Fitting a nanobody to a VapC toxin

An asparagine at the end of a helix marks this site, offering a polar amide beside a patch of leucines, valine and methionines. The target is a VapC family toxin from a type II toxin-antitoxin system in Sphingomonadales, and the binder is a nanobody. Every structure and verdict on binding here comes from computation, with no experiment behind it.

Target: MSRVFDASAVLALLNNEKGAGKAASLIAGSSLSAVKAIEVQQKLIDVGMEAVAAETMLASLGLHITPFDAQQASIAASLRPIARQHRLSLADCACIALSRALQLPALSGDQAWKQISKEAGFTFDNVRR

Starting nanobody: EVKLVESGGGLVQPGGSLRLSCAASGSISDFVTIGWYRQTPGKQRDLVADIGMFGGTRYGDSVKGRFTISRDNTKNTVYLQMNSLKPEDTAVYYCYGIRLNSPPYWGQGTQVTVSS

Predicted starting complex, target first:
């Protein structure tokens, strides 16, 4: 049942988007890359939260925020050809690297990830389905 | 503790418009959902509209295209613009909001009556 959450899956829950129920059912005990935690917290700040409040909100979701380490950096770097071709951000690569390192599906609302998942070596789970 | 207070209800003729406001006593920026339910006597509360932290909206099927929800975090207020009102829109309209780690917040309700 555990997933590696992409920022879009966390935001779907927080914004009551299509897939919010699926995200809610999976979020406790799932993982989020610390690099993707930046993206989520910045979105919260953009809508008017103080930085400490944004950190507290994210912490309350029950995700395990996983530190980014050298093994994950090597995996993320290996994605460079795919990332260049498909315009994946560094944070996207960090999320996929964690998915590969933990051997858990990456939960995302970004449909482009379906197309690259085989080549990038991870399982894509669509939060909107 | 945040309190939600509705205003703007009243009597209006069919085809008319009303604007409901839901004023919060504190910040609404951390509400993951805030919006409106309505209830007619003898029925359960039905979703009218709600709006998420980042502007994502949902509307009940019977109000799509006629009602517009908006959220102003700087004024801690949620608005419901109701156009082309019909007698079946007659109900008590409740503001509601959801924060993580707390029970849902409900206002006391405001009556909307659409009648000749």
């Amino acid at each position: 049942m555990s997933r590696v959450f992409d920022a879009s899956a966390v935001l779907a829950l927080l914004n009551n988007e299509k897939g919010a129920g699926k995200a809610a059912s999976l979020i406790a005990g799932s993982s989020l890359s610390a690099v993707k935690a930046i993206e989520v917290q910045q979105k919260l700040i953009d809508v008017g939260m103080e930085a400490v409040a944004a950190e507290t909100m994210l912490a309350s979701l029950g995700l395990h925020i996983t530190p980014f380490d050298a093994q994950q950096a090597s995996i993320a770097a290996s994605l460079r050809p795919i990332a260049r071709q498909h315009r994946l951000s560094l944070a996207d690569c960090a999320c996929i690297a964690l998915s590969r390192a933990l051997q858990l599906p990456a939960l995302s609302g970004d449909q482009a990830w379906k197309q690259i998942s085989k080549e990038a070596g991870f399982t894509f789970d669509n939060v909107r389905r | 503790e945040v309190k939600l207070v509705e205003s703007g209800g009243g009597l209006v003729q069919p085809g008319g418009s009303l604007r409901l406001s839901c004023a919060a006593s504190g910040s609404i920026s951390d509400f993951v959902t805030i919006g409106w339910y309505r209830q007619t006597p003898g029925k359960q509360r039905d979703l009218v509209a709600d709006i998420g932290m980042f502007g994502g909206t949902r509307y009940g099927d019977s109000v799509k295209g006629r009602f517009t929800i908006s959220r102003d975090n700087t004024k801690n207020t949620v608005y419901l613009q109701m156009n082309s009102l019909k007698p079946e829109d007659t109900a008590v309209y409740y503001c509601y909001g959801i924060r993580l780690n707390s029970p849902p917040y409900w206002g006391q309700g405001t009556q909307v009556t659409v009648s000749s």

Residues are numbered sequentially along each chain, without an antibody numbering scheme. At the start, the backbone of nanobody CDR2 residues 53 to 56 hydrogen-bonds to target Asn15, with CDR1 and CDR3 touching nearby. A script picks the substitutions, all in the nanobody, and each design is built from and compared with the incumbent, the best so far.

1. What do Ser29Leu, Arg58Asn and Leu100Ile do together? Ser29 in CDR1 grazes target Val47, Gly48 and Met49, Arg58 in CDR2 rests on target Asn16, and Leu100 in CDR3 meets target Leu61. The design ranks better and becomes the incumbent. Leu29 packs against Gly48 and Met49, Asn58 hydrogen-bonds to the Asn16 backbone, and Ile100 adds target Ser60. Any of these could contribute.

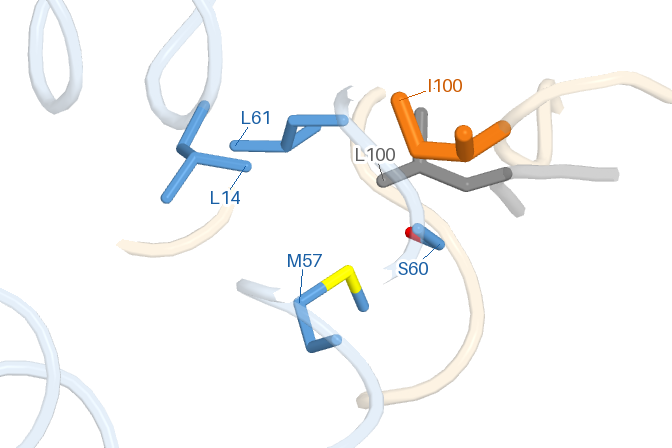
Leu100Ile near target Leu14, Met57, Ser60 and Leu61, with the old side chain gray, the new one orange and target residues blue. Dashes in these pictures mark polar contacts in a single prediction; some don't hold up in repeat predictions, and the text doesn't count them.

2. How does CDR2 take Asp50Ala, Phe54Tyr and Gly56Asp? Asp50 hydrogen-bonds to target Asn16 and Gly56 to Asn15, while Phe54 lies among target Leu11, Leu14, Asn15, Lys43, Leu44 and Val47. This design comes out far behind in the prediction, with no reliable pose. A lost hydrogen bond, a hydroxyl in a greasy pocket or a charge near target Glu17 could be responsible.

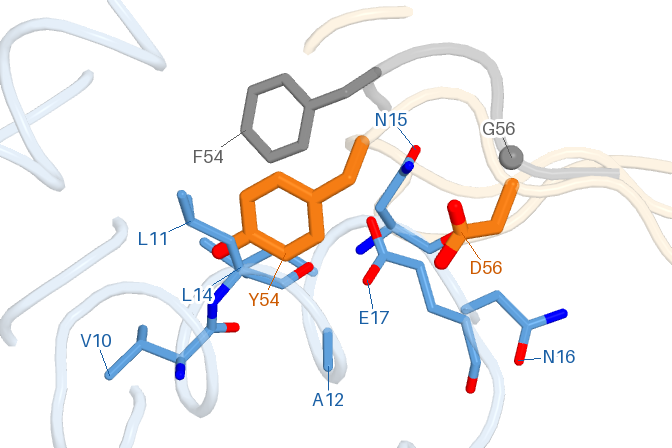
Phe54Tyr and Gly56Asp, overlaid on the earlier pose, near target Leu11, Leu14, Asn15 and Glu17.

3. What about Leu29Met, Phe54His and Asn58Arg? Leu29 covers target Gly48 and Met49, Phe54 fills its pocket, and Asn58 bonds to the target's Asn16 backbone. The result ranks far worse and cannot be placed confidently. Histidine keeps a ring but adds polar nitrogens, which may suit the pocket poorly.

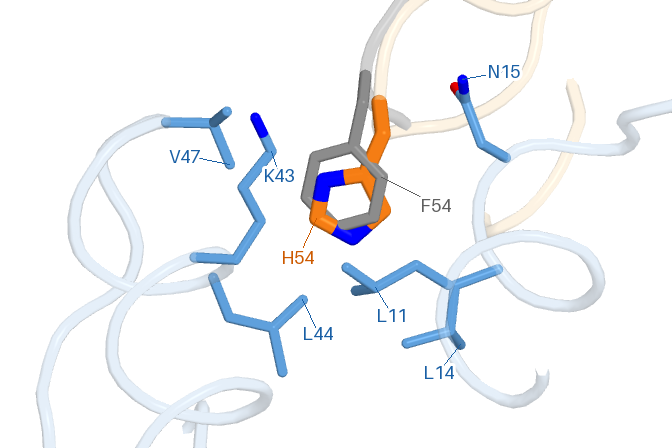
Phe54His, overlaid on the earlier pose, among target Leu11, Leu14, Lys43, Leu44 and Val47.

4. Where do Leu29Gly, Met53Thr and Phe54Leu lead? These residues touch the target's nonpolar patch, with Met53 against Leu14, Leu44 and Met57. The design falls far behind in the prediction and has no dependable pose. Shrinking all three side chains at once plausibly removes too much hydrophobic contact.

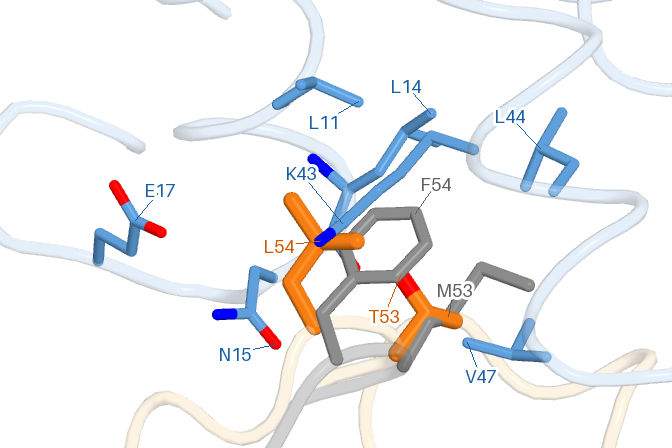
Phe54Leu and Met53Thr, overlaid on the earlier pose, near target Leu11, Leu14, Leu44 and Val47.

5. How does Phe54Leu fare with Gly55Glu? Phe54 occupies the pocket, and both backbones bond to target Asn15. The pair ranks worse, and its placement is uncertain. Glycine permits backbone angles that glutamate resists, so the loop may lose its shape.

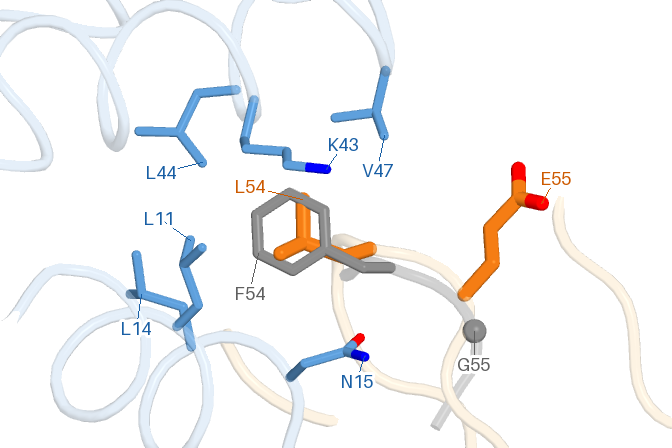
Phe54Leu and Gly55Glu near target Leu11, Asn15, Lys43 and Val47.

6. What happens with Val32Leu, Met53Trp and Phe54Leu? Val32 in CDR1 brushes target Leu14, which Met53 and Phe54 also contact. The prediction puts this design far behind, without a trustworthy pose. Tryptophan may be too bulky for the space that flexible methionine occupies, though it is not tested alone.

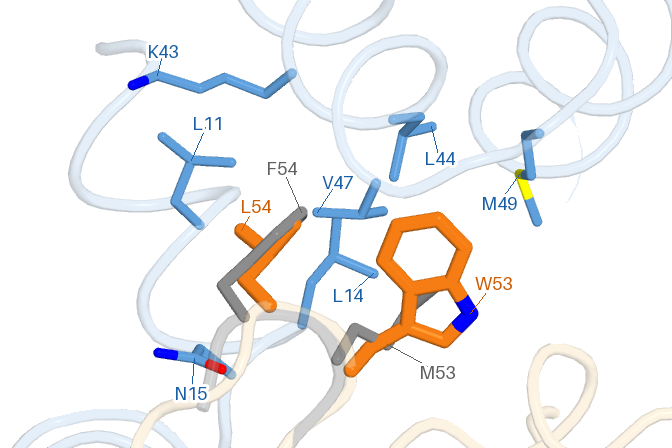
Phe54Leu and Met53Trp near target Leu14, Leu44, Val47 and Met49.

7. What comes of Phe54His, Gly55Leu and Asn101Gln? Phe54 and Gly55 sit against target Asn15, and Asn101 in CDR3 only just reaches target Ser60. The design ranks far worse, with no clear binding geometry. It combines two earlier suspects, a polar ring in the pocket and the loss of Gly55.

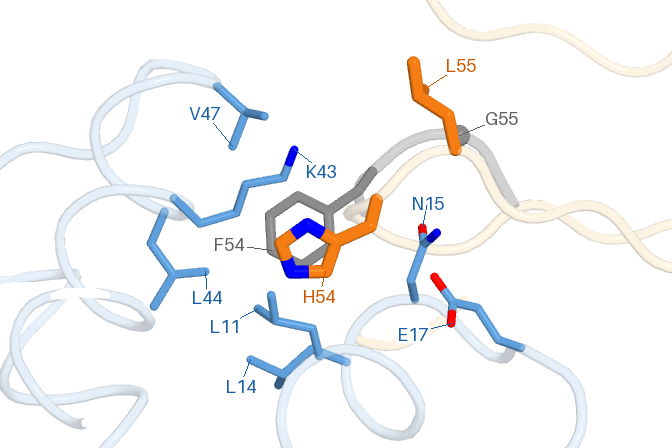
Phe54His and Gly55Leu, overlaid on the earlier pose, near target Leu14, Asn15 and Glu17.

8. How do Gly52Ser, Met53Tyr and Phe54Tyr work out? Gly52 skims target Leu14 and Asn15, while the other two both press on target Leu14 and Leu44. They come out far behind in the prediction, and no convincing pose emerges. Adjacent tyrosines may crowd the patch and bury hydroxyls without partners.

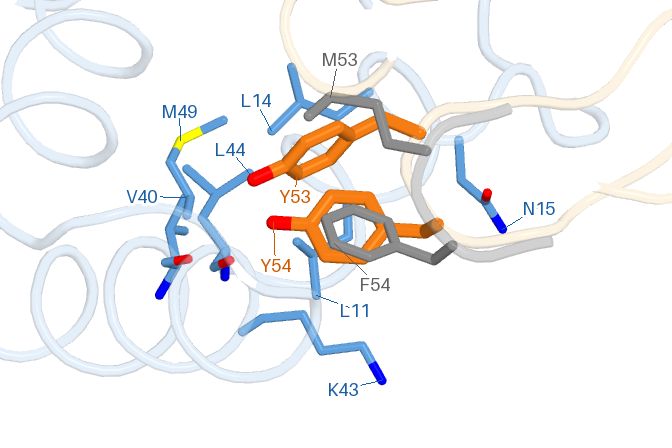
Phe54Tyr and Met53Tyr, overlaid on the earlier pose, near target Leu14, Val40, Leu44 and Met49.

9. What follows from Met53Leu and Gly56Asn? Met53 lies against target Leu14, Leu44 and Met57, and Gly56 offers its backbone to target Asn15. This design ranks far better and takes over as incumbent. Leu53 keeps the backbone bonds to Leu14 and Asn15 but loses methionine's packing, while nanobody Val32 settles onto Leu14. Asn56 retains the Asn15 bond, adds one to the target's Asn16 backbone and touches Glu17. Its amide is a likely contributor, although the substitutions are not separated.

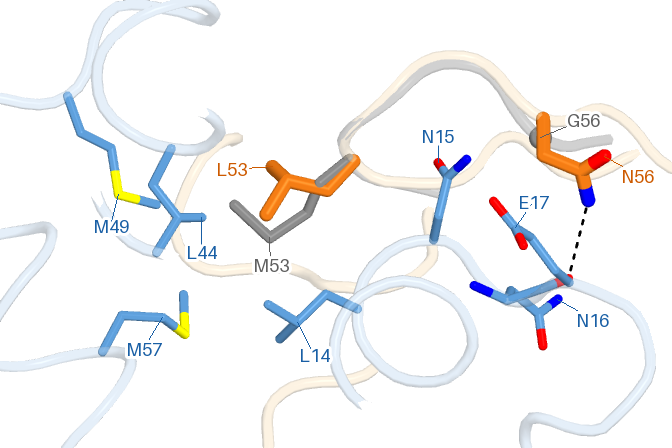
Met53Leu and Gly56Asn near target Leu14, Asn15, Asn16 and Glu17.

10. How does CDR1 respond to Leu29Val and Thr33Gln? Leu29 contacts target Gly48 and Met49, and Thr33 contacts target Asn16. The design comes out behind in the prediction. Gln33 still meets Asn16, but Val29 reaches only Met49, and nanobody Phe54 loses target Leu14. Valine's shorter reach may be part of the cost.

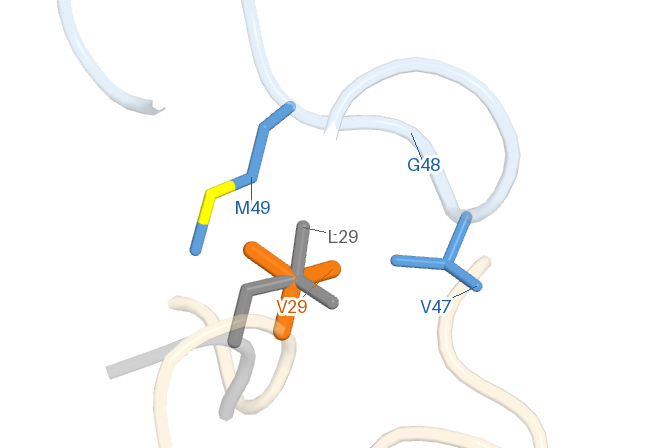
Leu29Val beside target Val47, Gly48 and Met49.

11. What is the effect of Thr33Arg and Phe54Glu? Thr33 leans on target Asn16, and Phe54 sits in the pocket bordered by target Lys43. The design ranks far worse and lacks a credible pose. Even with a lysine nearby, burying a carboxylate among leucines is probably costly.

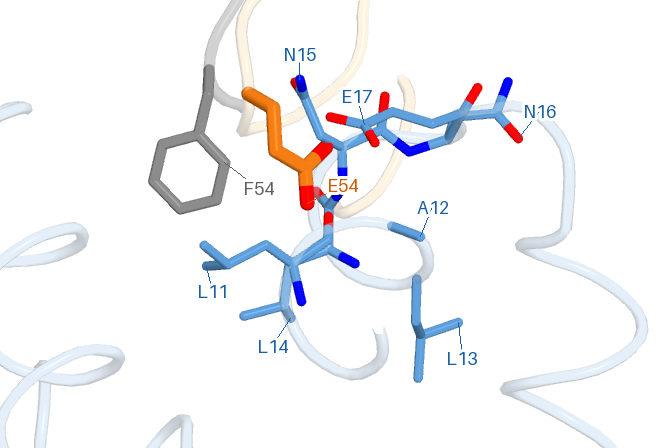
Phe54Glu, overlaid on the earlier pose, near target Leu11, Leu14 and Asn15.

12. And Phe54Glu with Leu29Val and Gly52Phe? Phe54 holds the pocket, Leu29 covers target Gly48 and Met49, and Gly52 grazes target Asn15. This combination lands far behind in the prediction, its pose unresolved. The charge is again suspect, and a ring at 52 may not fit.

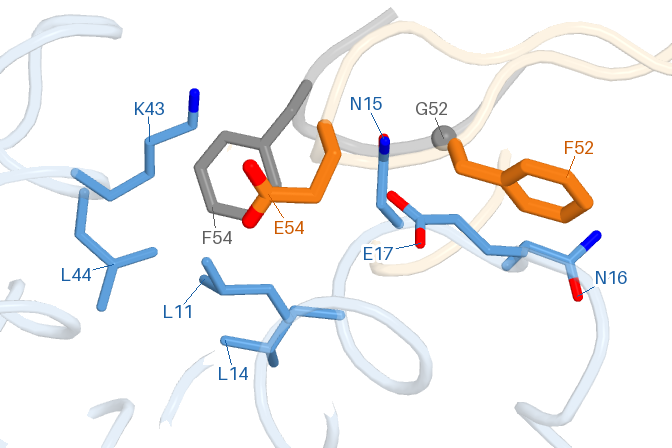
Phe54Glu and Gly52Phe, overlaid on the earlier pose, near target Leu14, Asn15, Asn16 and Lys43.

13. What do Asp30Tyr, Phe54Met and Asn58Val bring? Phe54 is in the pocket, while Asp30 and Asn58 lightly touch target Met57 and Asn16 respectively. The design ranks worse. Met54 keeps the pocket contacts except Leu14, Tyr30 meets target Met49, and Val58 makes no lasting contact. Nanobody Leu53 gains target Val47 as Leu29 loses Gly48. These mixed shifts single out no cause.

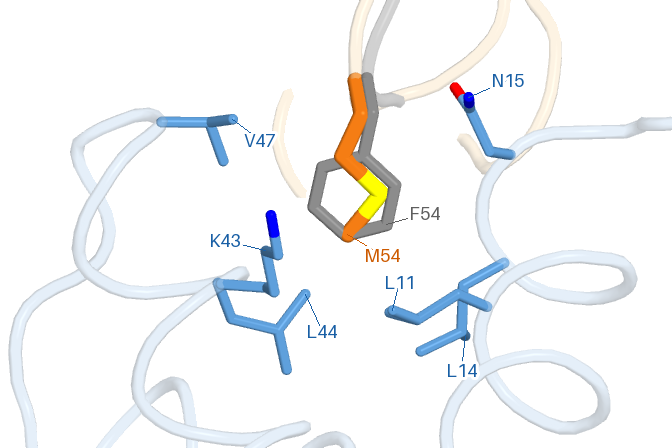
Phe54Met among target Leu11, Leu14, Lys43, Leu44 and Val47.

14. How do Thr33Ala, Phe54Leu and Ile98Leu compare? Thr33 touches target Asn16, Phe54 fills the pocket, and Ile98 in CDR3 has no stable target contact. The design comes out ahead in the prediction and is the new incumbent. Ala33 keeps Asn16, and Leu98 stays clear of the target. Leu54 gives up target Leu14 and Leu44, but Leu53 picks up Leu44 and Met57, and Ile100 reaches Leu14, although Leu29 loses Gly48. Neighbors seem to compensate for the smaller side chain, so leucine's earlier losses probably depended on context.

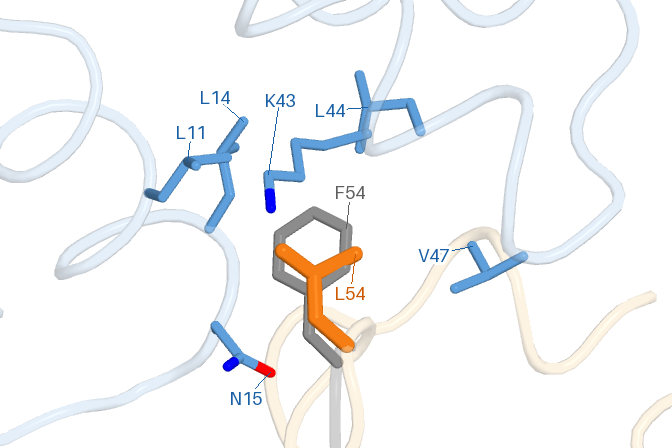
Phe54Leu among target Leu11, Leu14, Lys43, Leu44 and Val47.

15. Where do Gly52Asp and Asn56Leu leave things? Gly52 skims target Asn15, and Asn56 bonds to target Asn15 and Asn16 while touching Glu17. The design ranks far worse. It adopts a different pose, with Asp52 against target Met57 and Leu56 brushing target Thr56. Losing the amide or crowding position 52 may dislodge the loop.

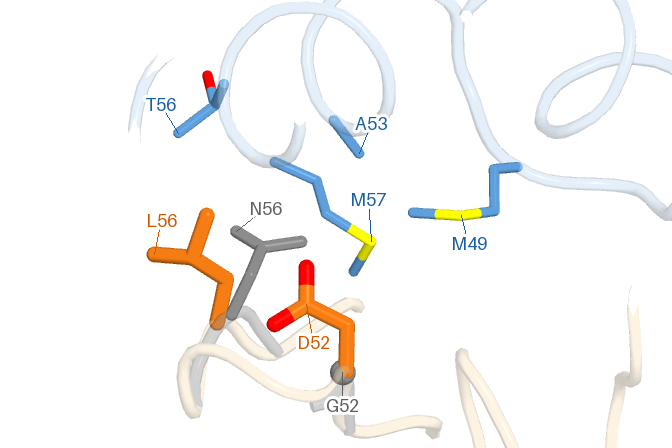
Asn56Leu and Gly52Asp near target Met49, Ala53, Thr56 and Met57, with the old binder overlaid on the new pose.

16. What about Asp30Asn, Asp50Trp and Gly52Leu? Asp30 and Gly52 make glancing contact with target Met57 and Asn15 respectively, and Asp50 hydrogen-bonds to target Asn16. In the prediction this design finishes far behind, with no settled pose. It removes a polar partner for Asn16 and adds bulk where room seems scarce.

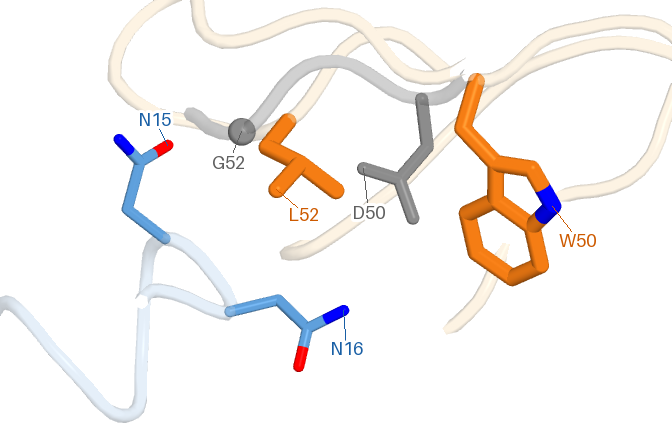
Gly52Leu and Asp50Trp beside target Asn15 and Asn16.

17. How do Leu29Phe, Ala33Thr and Leu54Phe perform? Leu29 touches target Met49, Ala33 touches target Asn16, and Leu54 occupies the pocket. The design ranks about level, so the incumbent stays. Phe29 adds target Val47 and Gly48, Thr33 keeps Asn16, and Phe54 regains Leu14 and Leu44. Leu53 trades Met49 for Leu14, while Val32 loses Leu14 and Ile100 loses target Leu13. Gains and losses appear to cancel.

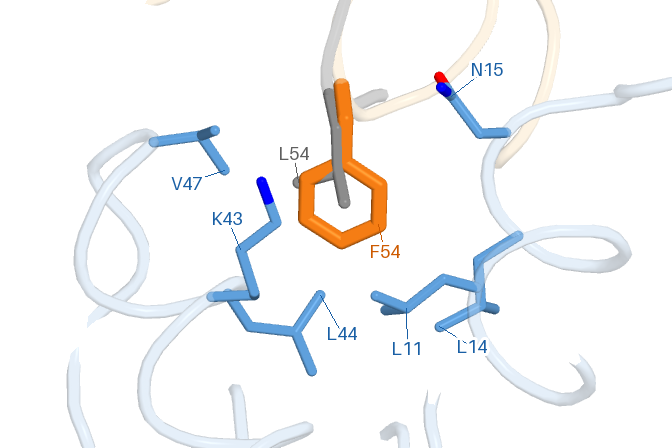
Leu54Phe among target Leu11, Leu14, Lys43, Leu44 and Val47.

18. What results from Leu29Ser, Leu53Ala and Asn56Tyr? Leu29 contacts target Met49, Leu53 contacts target Leu44, Met49 and Met57, and Asn56 bonds to target Asn15 and Asn16. The design ranks far worse. Ser29 hardly reaches Met49, Ala53 keeps only its backbone bond, and Tyr56 lies on Asn15 and Glu17 without the Asn16 bond. Leu54 gains Leu44, but Ile100 loses target Leu14 and framework Asn73 loses its bond to target Val47. Thinner packing and lost hydrogen bonds probably both matter.

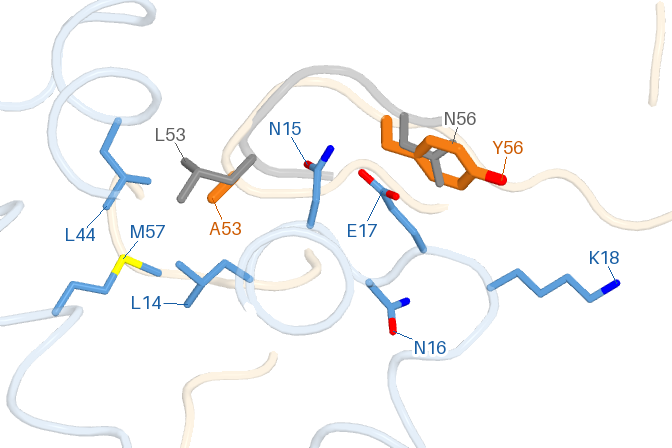
Leu53Ala and Asn56Tyr near target Asn15, Asn16, Glu17, Leu44 and Met57.

Design 14 is the overall best, ranking far better than the start with a confidently predicted interface. It carries Ser29Leu, Thr33Ala, Met53Leu, Phe54Leu, Gly56Asn, Arg58Asn, Ile98Leu and Leu100Ile.

Final nanobody: EVKLVESGGGLVQPGGSLRLSCAASGSILDFVAIGWYRQTPGKQRDLVADIGLLGNTNYGDSVKGRFTISRDNTKNTVYLQMNSLKPEDTAVYYCYGLRINSPPYWGQGTQVTVSS

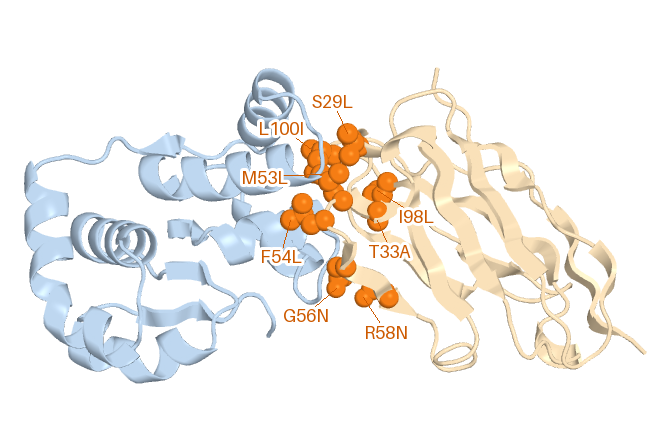
The final complex, with the target pale blue, the binder pale orange and side chains that differ from the start as orange spheres.

The predictions favor a CDR2 whose backbone at 53 to 56 hydrogen-bonds to target Asn15, with small polar side chains, Asp50, Asn56 and Asn58, addressing target Asn16. They favor hydrophobic residues beside it: leucine at 53 against target Leu44, Met49 and Met57, and leucine or phenylalanine at 54 against target Leu11, Lys43 and Val47. At the edges, nanobody Leu29 covers target Met49, Val32 meets Leu14, and Ile100 spans Leu13, Leu14 and Leu61, while nanobody Asn73 and Asn101 bond to the target backbone at Val47 and Ser60.

The predictions disfavor designs with polar or charged residues at 54, aromatic or small ones at 53, or replacements for Asp50, Gly52 or Gly55. Because substitutions always came in groups, these are patterns across designs, and the contribution of each remains an inference.